Mutations in a minibinder against DNA polymerase III subunit chi

The target is DNA polymerase III subunit chi from Sutterella.

Target sequence: MTDMQKIDFHYNVPDRLRYACLVARTVYRRGLTLAVWTADERRLRELDSLLWRFDDLAFLPHVRAGSPLAGETPIRLSNRLEELEGDVLLLLDDQLPPEWQERLDRFSRIIDVVSTKPEELQASRSRFRAYKAAGVELAAYDRRS

Starting binder: DERELRELIEESGDGEIREFLRRLFRKAEQVKEVMAKSSPALKRDFKEEFRRYLGEFFQPYSPSRRVLEAFERFMDE

Structure prediction before any mutation:
């Protein structure tokens, strides 16, 4: 009997990048580590900047996963899933990472996020189908309210 | 020190700049709190990243050299 992989699918979030910052804050405050994946280097830079600016009363320590400091830093960002490890993985992209199915078992919890933007919704349908076809357990959370 | 930085911030004549510097000070306090629990290598990294963060937000505001140096001293305490 194989371990059941589970993905928390958060949909109807107002803004994907801001939601990623809220996830990071929650994970950090629980004393857990977060890995964030996106293929888009611009999105990584935008997230890095927003992590500094989104909450004046919080500092969320974060680095790129290739840094020698990654093992000591609770939040790690990368465009290469093979560089990432941690308690929680946040998938923050329209696409799935290469070889995602083989690599997700390294994380205790996996979160996927989609906003209300039409292009993100369209892309999310492909990811949802891939999860279903792979037999991944899905828990869907409506974040509209 | 912290007192010196607070005085310099409140002496800024433009209310918009003063409020911006207050937000920067609150962020600096948060960074220092984490640094106190961090290895020397992490402390250096967080100081460098804080300096980069300041650079990204200086576009509409240009704090005086005295203010910037006071922030750096505060971070080194």
């Amino acid at each position: 009997m194989t371990d059941m992989q589970k993905i928390d699918f958060h949909y109807n979030v107002p803004d994907r990048l801001r939601y990623a910052c809220l996830v990071a804050r929650t994970v950090y405050r629980r004393g857990l580590t977060l890995a964030v994946w996106t293929a888009d280097e611009r999105r990584l830079r935008e997230l890095d900047s927003l992590l500094w600016r989104f909450d004046d009363l919080a500092f969320l320590p974060h680095v790129r996963a290739g840094s020698p400091l990654a093992g000591e830093t609770p939040i790690r960002l990368s465009n290469r899933l093979e560089e990432l490890e941690g308690d929680v993985l946040l998938l923050l992209d329209d696409q799935l990472p290469p070889e995602w199915q083989e690599r997700l078992d390294r994380f205790s919890r996996i979160i996927d996020v989609v906003s209300t933007k039409p292009e993100e919704l369209q892309a999310s349908r492909s990811r949802f189908r891939a999860y279903k076809a792979a037999g991944v357990e899905l828990a869907a959370y409506d974040r509209r309210s | 020190d912290e007192r010196e930085l607070r005085e310099l911030i409140e002496e800024s004549g433009d209310g918009e700049i003063r409020e911006f510097l207050r937000r920067l000070f609150r962020k600096a306090e948060q960074v220092k709190e984490v640094m106190a629990k961090s290895s020397p290598a992490l402390k250096r990294d967080f100081k460098e990243e804080f300096r980069r963060y300041l650079g990204e937000f200086f576009q509409p505001y240009s704090p005086s050299r005295r203010v910037l140096e006071a922030f750096e001293r505060f971070m080194d305490e």

All structures and outcomes here are model predictions, and experiments might show something different.

1. Binder Phe50, which rests against target Trp52 from helix 3, changes to His. The mutant scores far below its parent, the starting design. It has no reliably predicted placement on the target, and a smaller, more polar ring is probably a poor partner for the tryptophan.

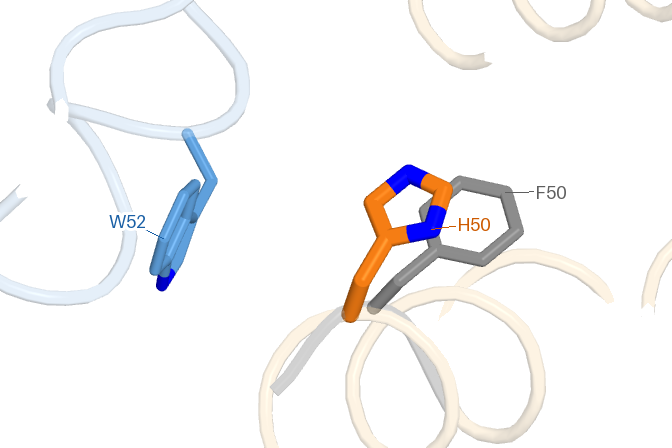
Phe50 to His beside target Trp52, with the old side chain gray, the new one orange and target residues blue. Each close-up shows one of several predicted models, with close polar atoms joined by dashes; only those that persist from model to model count as bonds in the text.

2. Leu42 to Asp alters a helix 3 residue that lies against target Leu69 and Glu72. The result is far below the parent. The docking becomes uncertain, plausibly because Asp removes a nonpolar contact and brings a negative charge close to Glu72.

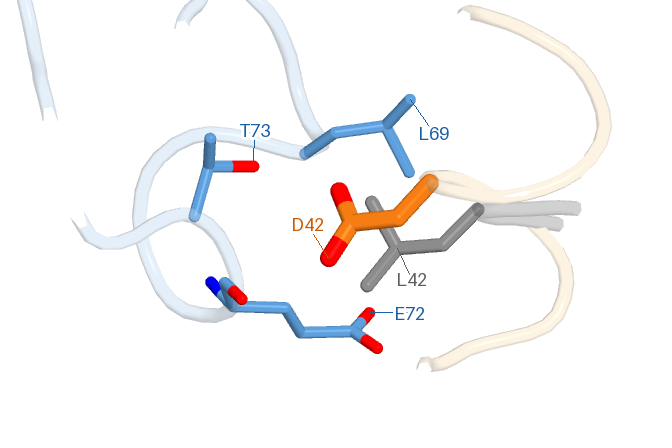
Leu42 to Asp, overlaid on the parent's pose, with target Leu69, Glu72 and Thr73.

3. Leu42 to His replaces the same contact with target Leu69 and Glu72. This mutant scores below the parent, again without a dependable pose. His avoids the negative charge, which may explain the milder loss, but the site seems to prefer an aliphatic side chain.

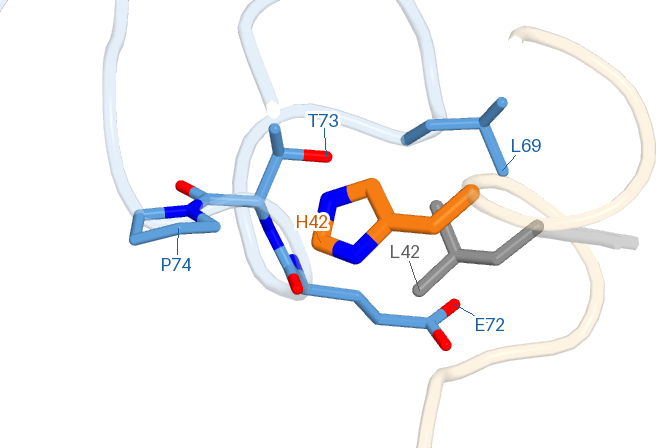
Leu42 to His, overlaid on the parent's pose, with target Leu69, Glu72, Thr73 and Pro74.

4. Val31 to Asn changes a helix 2 residue nestled against target Trp52 and Phe59. It scores far below the parent, and no clear binding mode emerges. An amide against two aromatic rings would likely shed water without gaining good hydrogen bonds.

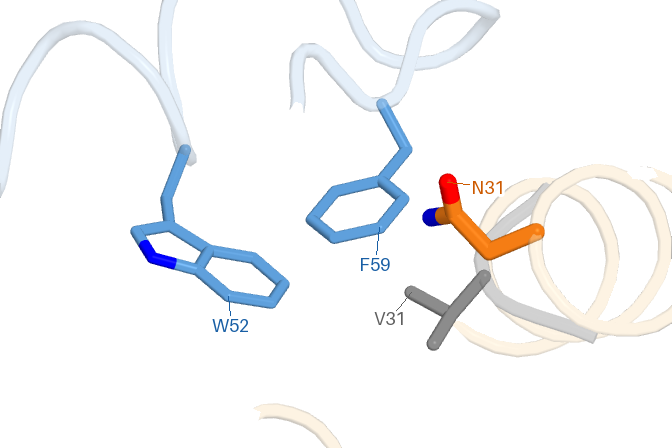
Val31 to Asn, overlaid on the parent's pose, with target Trp52 and Phe59.

5. Arg26 to Ser shortens a helix 2 side chain that leans on target Leu57. The mutant scores about level with the parent and is not kept. Ser only grazes target Asp56 and Leu57, so the arginine's contact appears to contribute little.

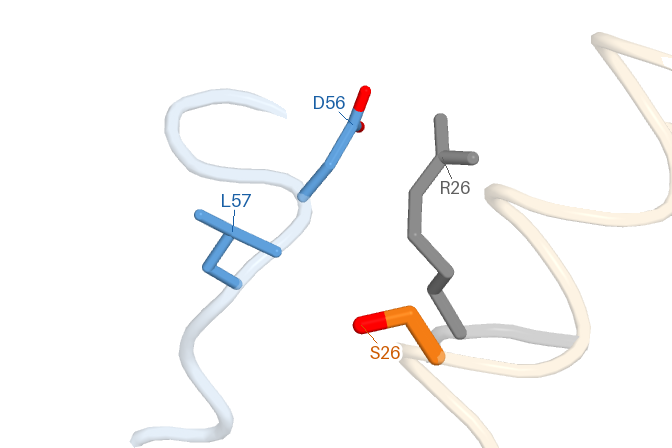
Arg26 to Ser near target Asp56 and Leu57.

6. Glu49 to Ile replaces a helix 3 residue that touches target Trp52 and sits near the like charge of target Asp48. It scores far below the parent. The predicted complex is unreliable, suggesting that any relief from repulsion is outweighed by the poor fit of a nonpolar, beta-branched side chain.

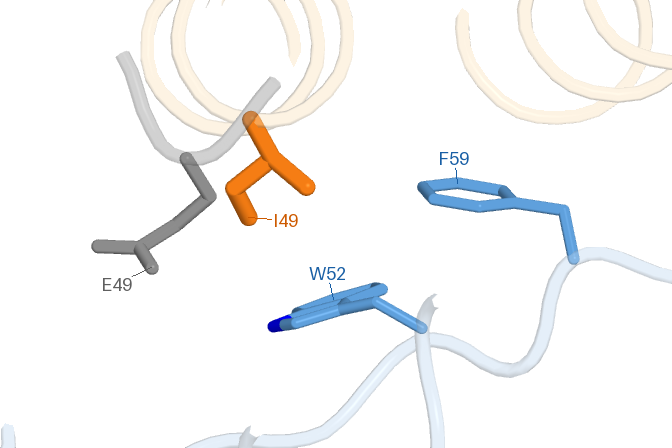
Glu49 to Ile with target Trp52 and Phe59.

7. Gln30 to Ala trims a helix 2 residue lying against the target's loop at Leu57, Ala58 and Phe59. The mutant scores above the parent and takes its place. Ala keeps the contact with target Ala58. The gain may come from removing a polar amide from a largely nonpolar patch, or from steadying the helix.

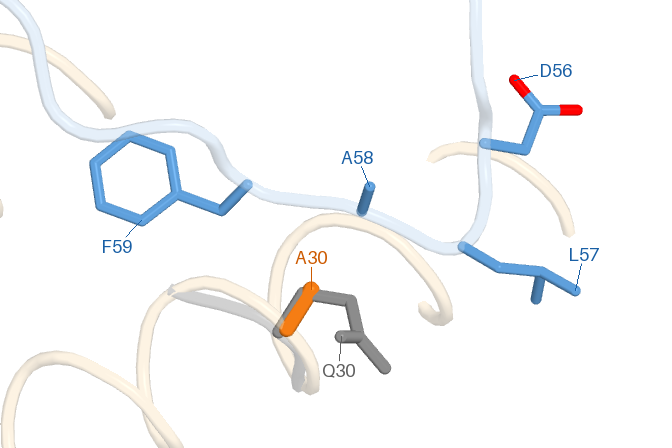
Gln30 to Ala with target Asp56, Leu57, Ala58 and Phe59.

8. Phe50 to Met exchanges the ring against target Trp52 for a flexible chain. This scores below the parent. Met still meets Trp52, and binder Phe57 picks up a contact with target Arg53. Nonpolar character seems to preserve the pose, while the phenyl ring probably fits the tryptophan better.

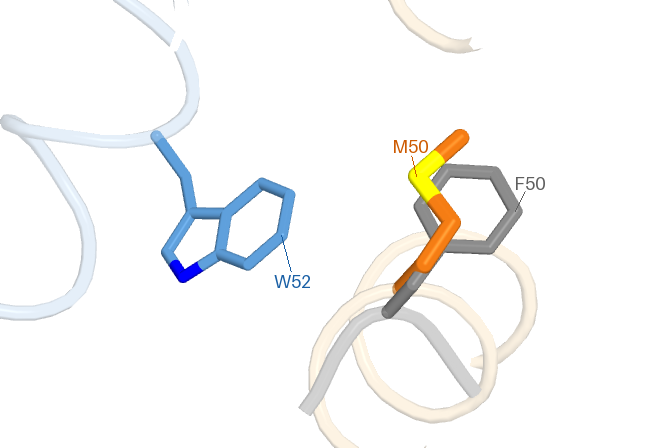
Phe50 to Met beside target Trp52.

9. Lys27 to His alters a helix 2 residue that lies along target Trp52 and hydrogen bonds to the backbone of target Trp52, Asp55 and Ala58. The mutant falls far below the parent, with no trustworthy docking. His presumably cannot match the reach of lysine, whose ammonium group can serve several carbonyls at once.

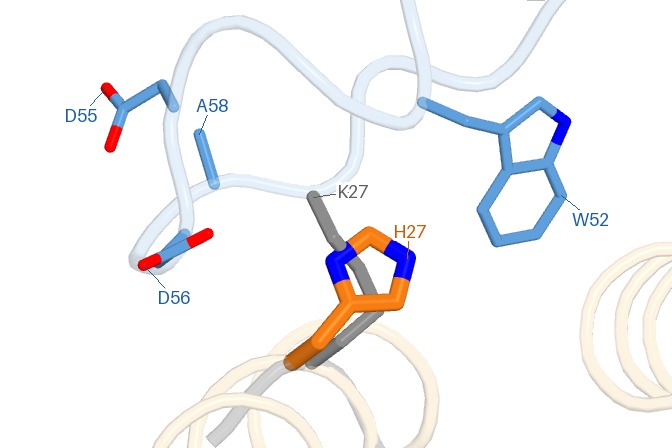
Lys27 to His, overlaid on the parent's pose, with target Trp52, Asp55, Asp56 and Ala58.

10. Asp45 to Phe changes a helix 3 residue in contact with target Leu69. Scoring above the parent, this mutant is carried forward. Phe reaches target Val63 as well as Leu69, and binder Phe57 gains contact with target Arg53. The ring likely covers the two aliphatic residues better than a short carboxylate can.

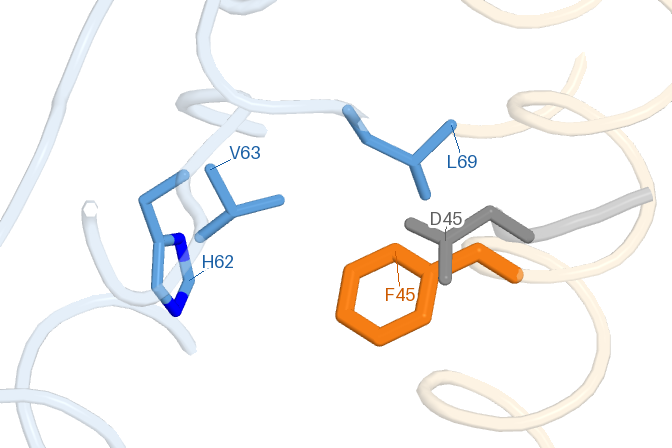
Asp45 to Phe with target His62, Val63 and Leu69.

11. Ala30 to Leu enlarges a residue that, in this parent, only brushes target Leu57, Ala58 and Phe59. The two designs score about the same, and Ala stays. Leu settles against Leu57 and Ala58, while binder Phe57 loses target Arg53. Since Leu is tolerated, small size alone is unlikely to explain the advantage of Ala over Gln.

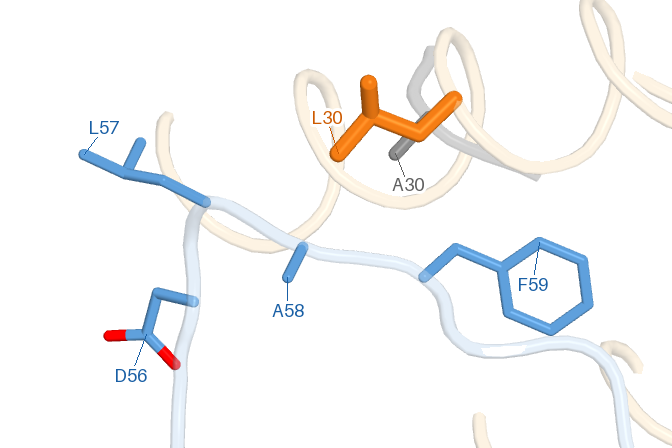
Ala30 to Leu with target Asp56, Leu57, Ala58 and Phe59.

12. Phe46 to Met replaces a helix 3 ring seated on target Phe59 and Pro61. It scores below the parent. Met retains both partners, so the difference may lie in how well a flat, rigid ring fits against phenylalanine and proline.

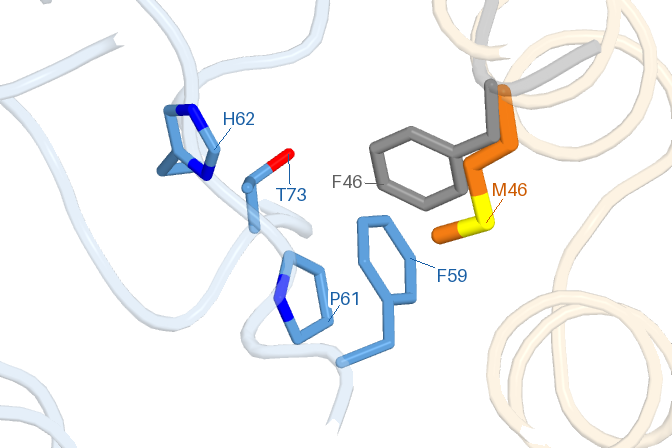
Phe46 to Met with target Phe59, Pro61, His62 and Thr73.

13. Arg51 to Phe changes a helix 3 residue with no persistent target contact. The mutant scores above the parent and succeeds it. Phe makes no lasting contact either, and binder Phe57 loses its hold on target Arg53. The contacts do not explain this gain.

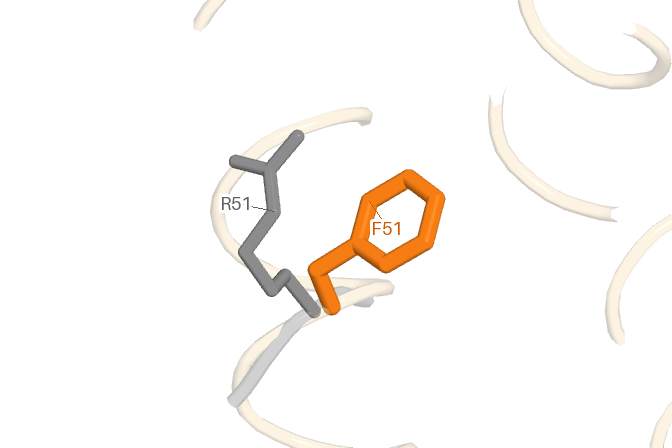
Arg51 to Phe, with no target residue near enough to draw.

14. Binder Tyr53, on helix 3 against target Trp52, changes to Arg. The score is about even with the parent's, and Tyr remains. Arg keeps the Trp52 contact and forms a salt bridge with target Asp48, which binder Glu49 no longer approaches. The better charge pairing may simply offset the loss of the aromatic ring.

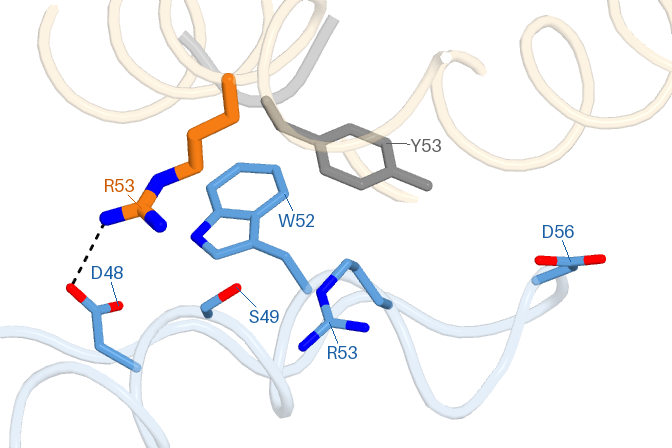
Binder Tyr53 to Arg with target Asp48, Ser49, Trp52, Arg53 and Asp56.

15. Glu49 to Gln neutralizes the binder residue beside target Trp52 and Asp48. It scores roughly level with the parent and is not adopted. Gln preserves the Trp52 contact without the like-charge pairing. Taken with the Ile mutant, this suggests that a flexible, polar-tipped chain matters more here than charge.

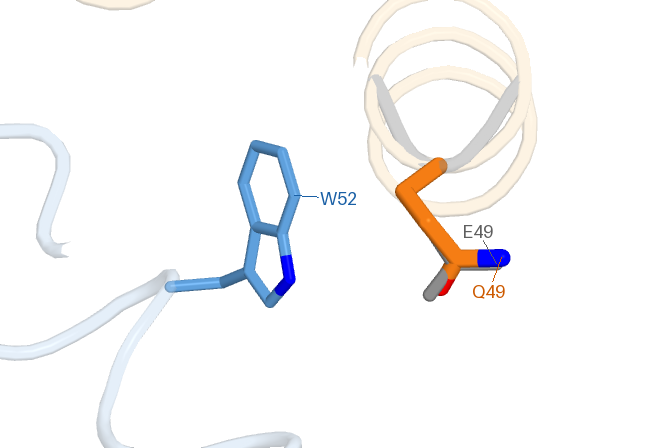
Glu49 to Gln beside target Trp52.

16. Ser39 to Arg lengthens a binder loop residue that hydrogen bonds to target Glu72. The mutant scores on a par with the parent, which is retained. A salt bridge replaces the hydrogen bond, perhaps gaining too little in water to repay the ordering of a long side chain.

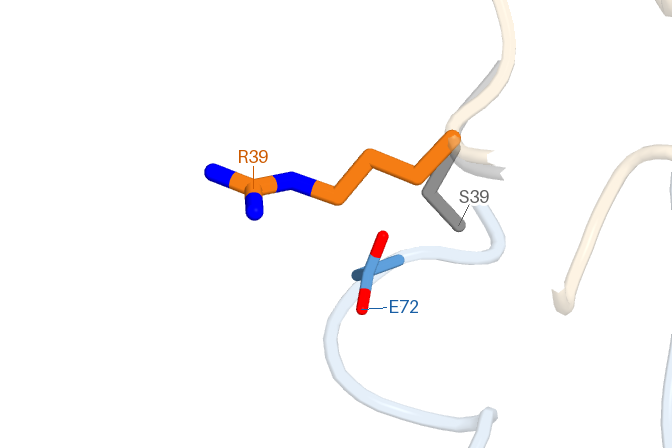
Ser39 to Arg beside target Glu72.

17. Phe45 to Ala removes the ring covering target Val63 and Leu69. This lands below the parent. Ala hardly reaches Leu69, and binder Glu49 is no longer close to target Asp48. As Ala is also uncharged, the earlier gain from Phe probably reflects added packing beyond the mere removal of Asp.

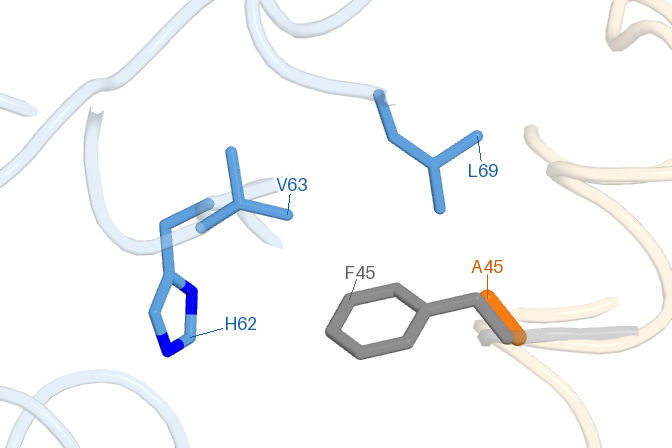
Phe45 to Ala with target His62, Val63 and Leu69.

18. Phe46 to Ala cuts back the side chain on target Phe59 and Pro61. The mutant scores far below the parent. Ala touches only Phe59, binder Ala30 loses that same residue, and binder Leu42 parts from target Leu69 and Glu72. Bulk at position 46, which Met partly supplies, appears to seat the neighboring interface too.

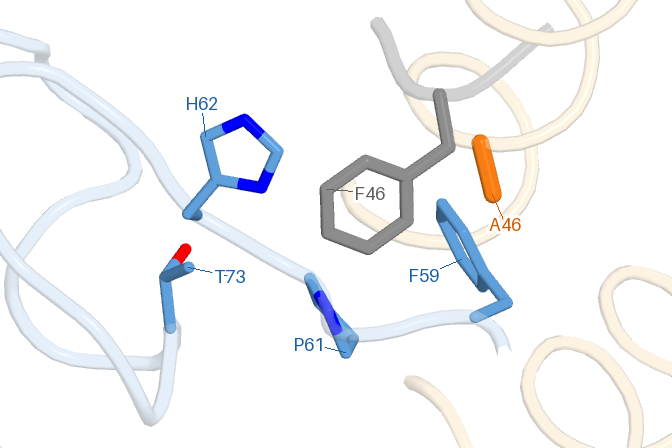
Phe46 to Ala with target Phe59, Pro61, His62 and Thr73.

19. Lys27 to Ile replaces the residue that bonds to the target backbone at Trp52, Asp55 and Ala58 and rests on target Trp52 and Asp56. It scores far below the parent. Ile keeps only the packing against Trp52. Binder Arg26 trades target Leu57 for a salt bridge with Asp56, binder Ala30 loses Ala58, and binder Arg23 and Tyr53 engage target Arg53. These shifts apparently cannot replace lysine's hydrogen bonds.

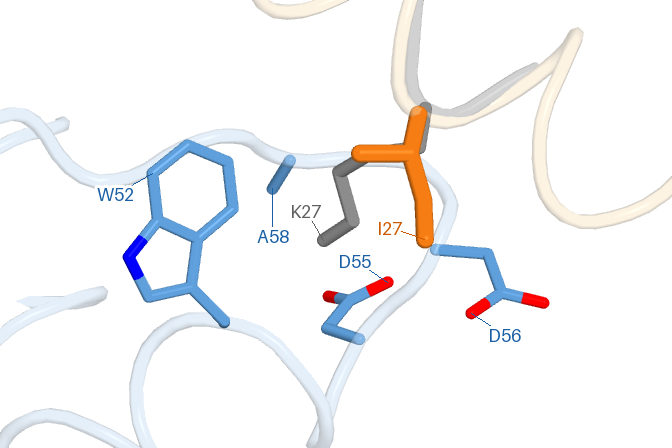
Lys27 to Ile with target Trp52, Asp55, Asp56 and Ala58.

The best design is mutant 13, which combines Gln30 to Ala, Asp45 to Phe and Arg51 to Phe. It scores far above the start, and its interface is confidently predicted. Its model also shows salt bridges from binder Arg23 to target Asp56 and from binder Arg52 to target Asp48.

Final binder: DERELRELIEESGDGEIREFLRRLFRKAEAVKEVMAKSSPALKRFFKEEFFRYLGEFFQPYSPSRRVLEAFERFMDE

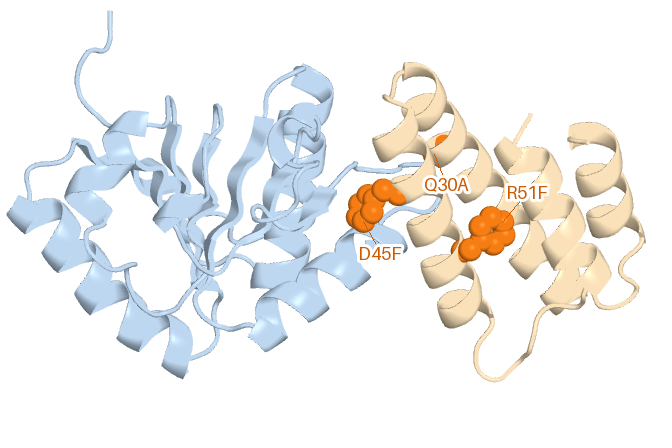
The final complex, with the target pale blue, the binder pale orange and the mutated side chains as orange spheres.

The predictions favor a binder that covers target Trp52, Phe59 and Pro61 with nonpolar side chains: Val at binder position 31 and Phe at 46 and 50, where Met is only a partial substitute. They also favor Lys at binder position 27, hydrogen bonding to the target backbone at Trp52, Asp55 and Ala58. Around target Val63 and Leu69, binder Leu42 and Phe45 do best among the residues tried. Binder position 30 accepts Ala or Leu, position 49 accepts Glu or Gln, and Phe51 helps for no evident reason.

The changes to avoid, according to the models, are polar residues at binder positions 31, 42 and 50, loss of bulk at 45 and 46, Ile at 49, and replacement of Lys27. New salt bridges from binder positions 39 and 53 bring no predicted gain in binding.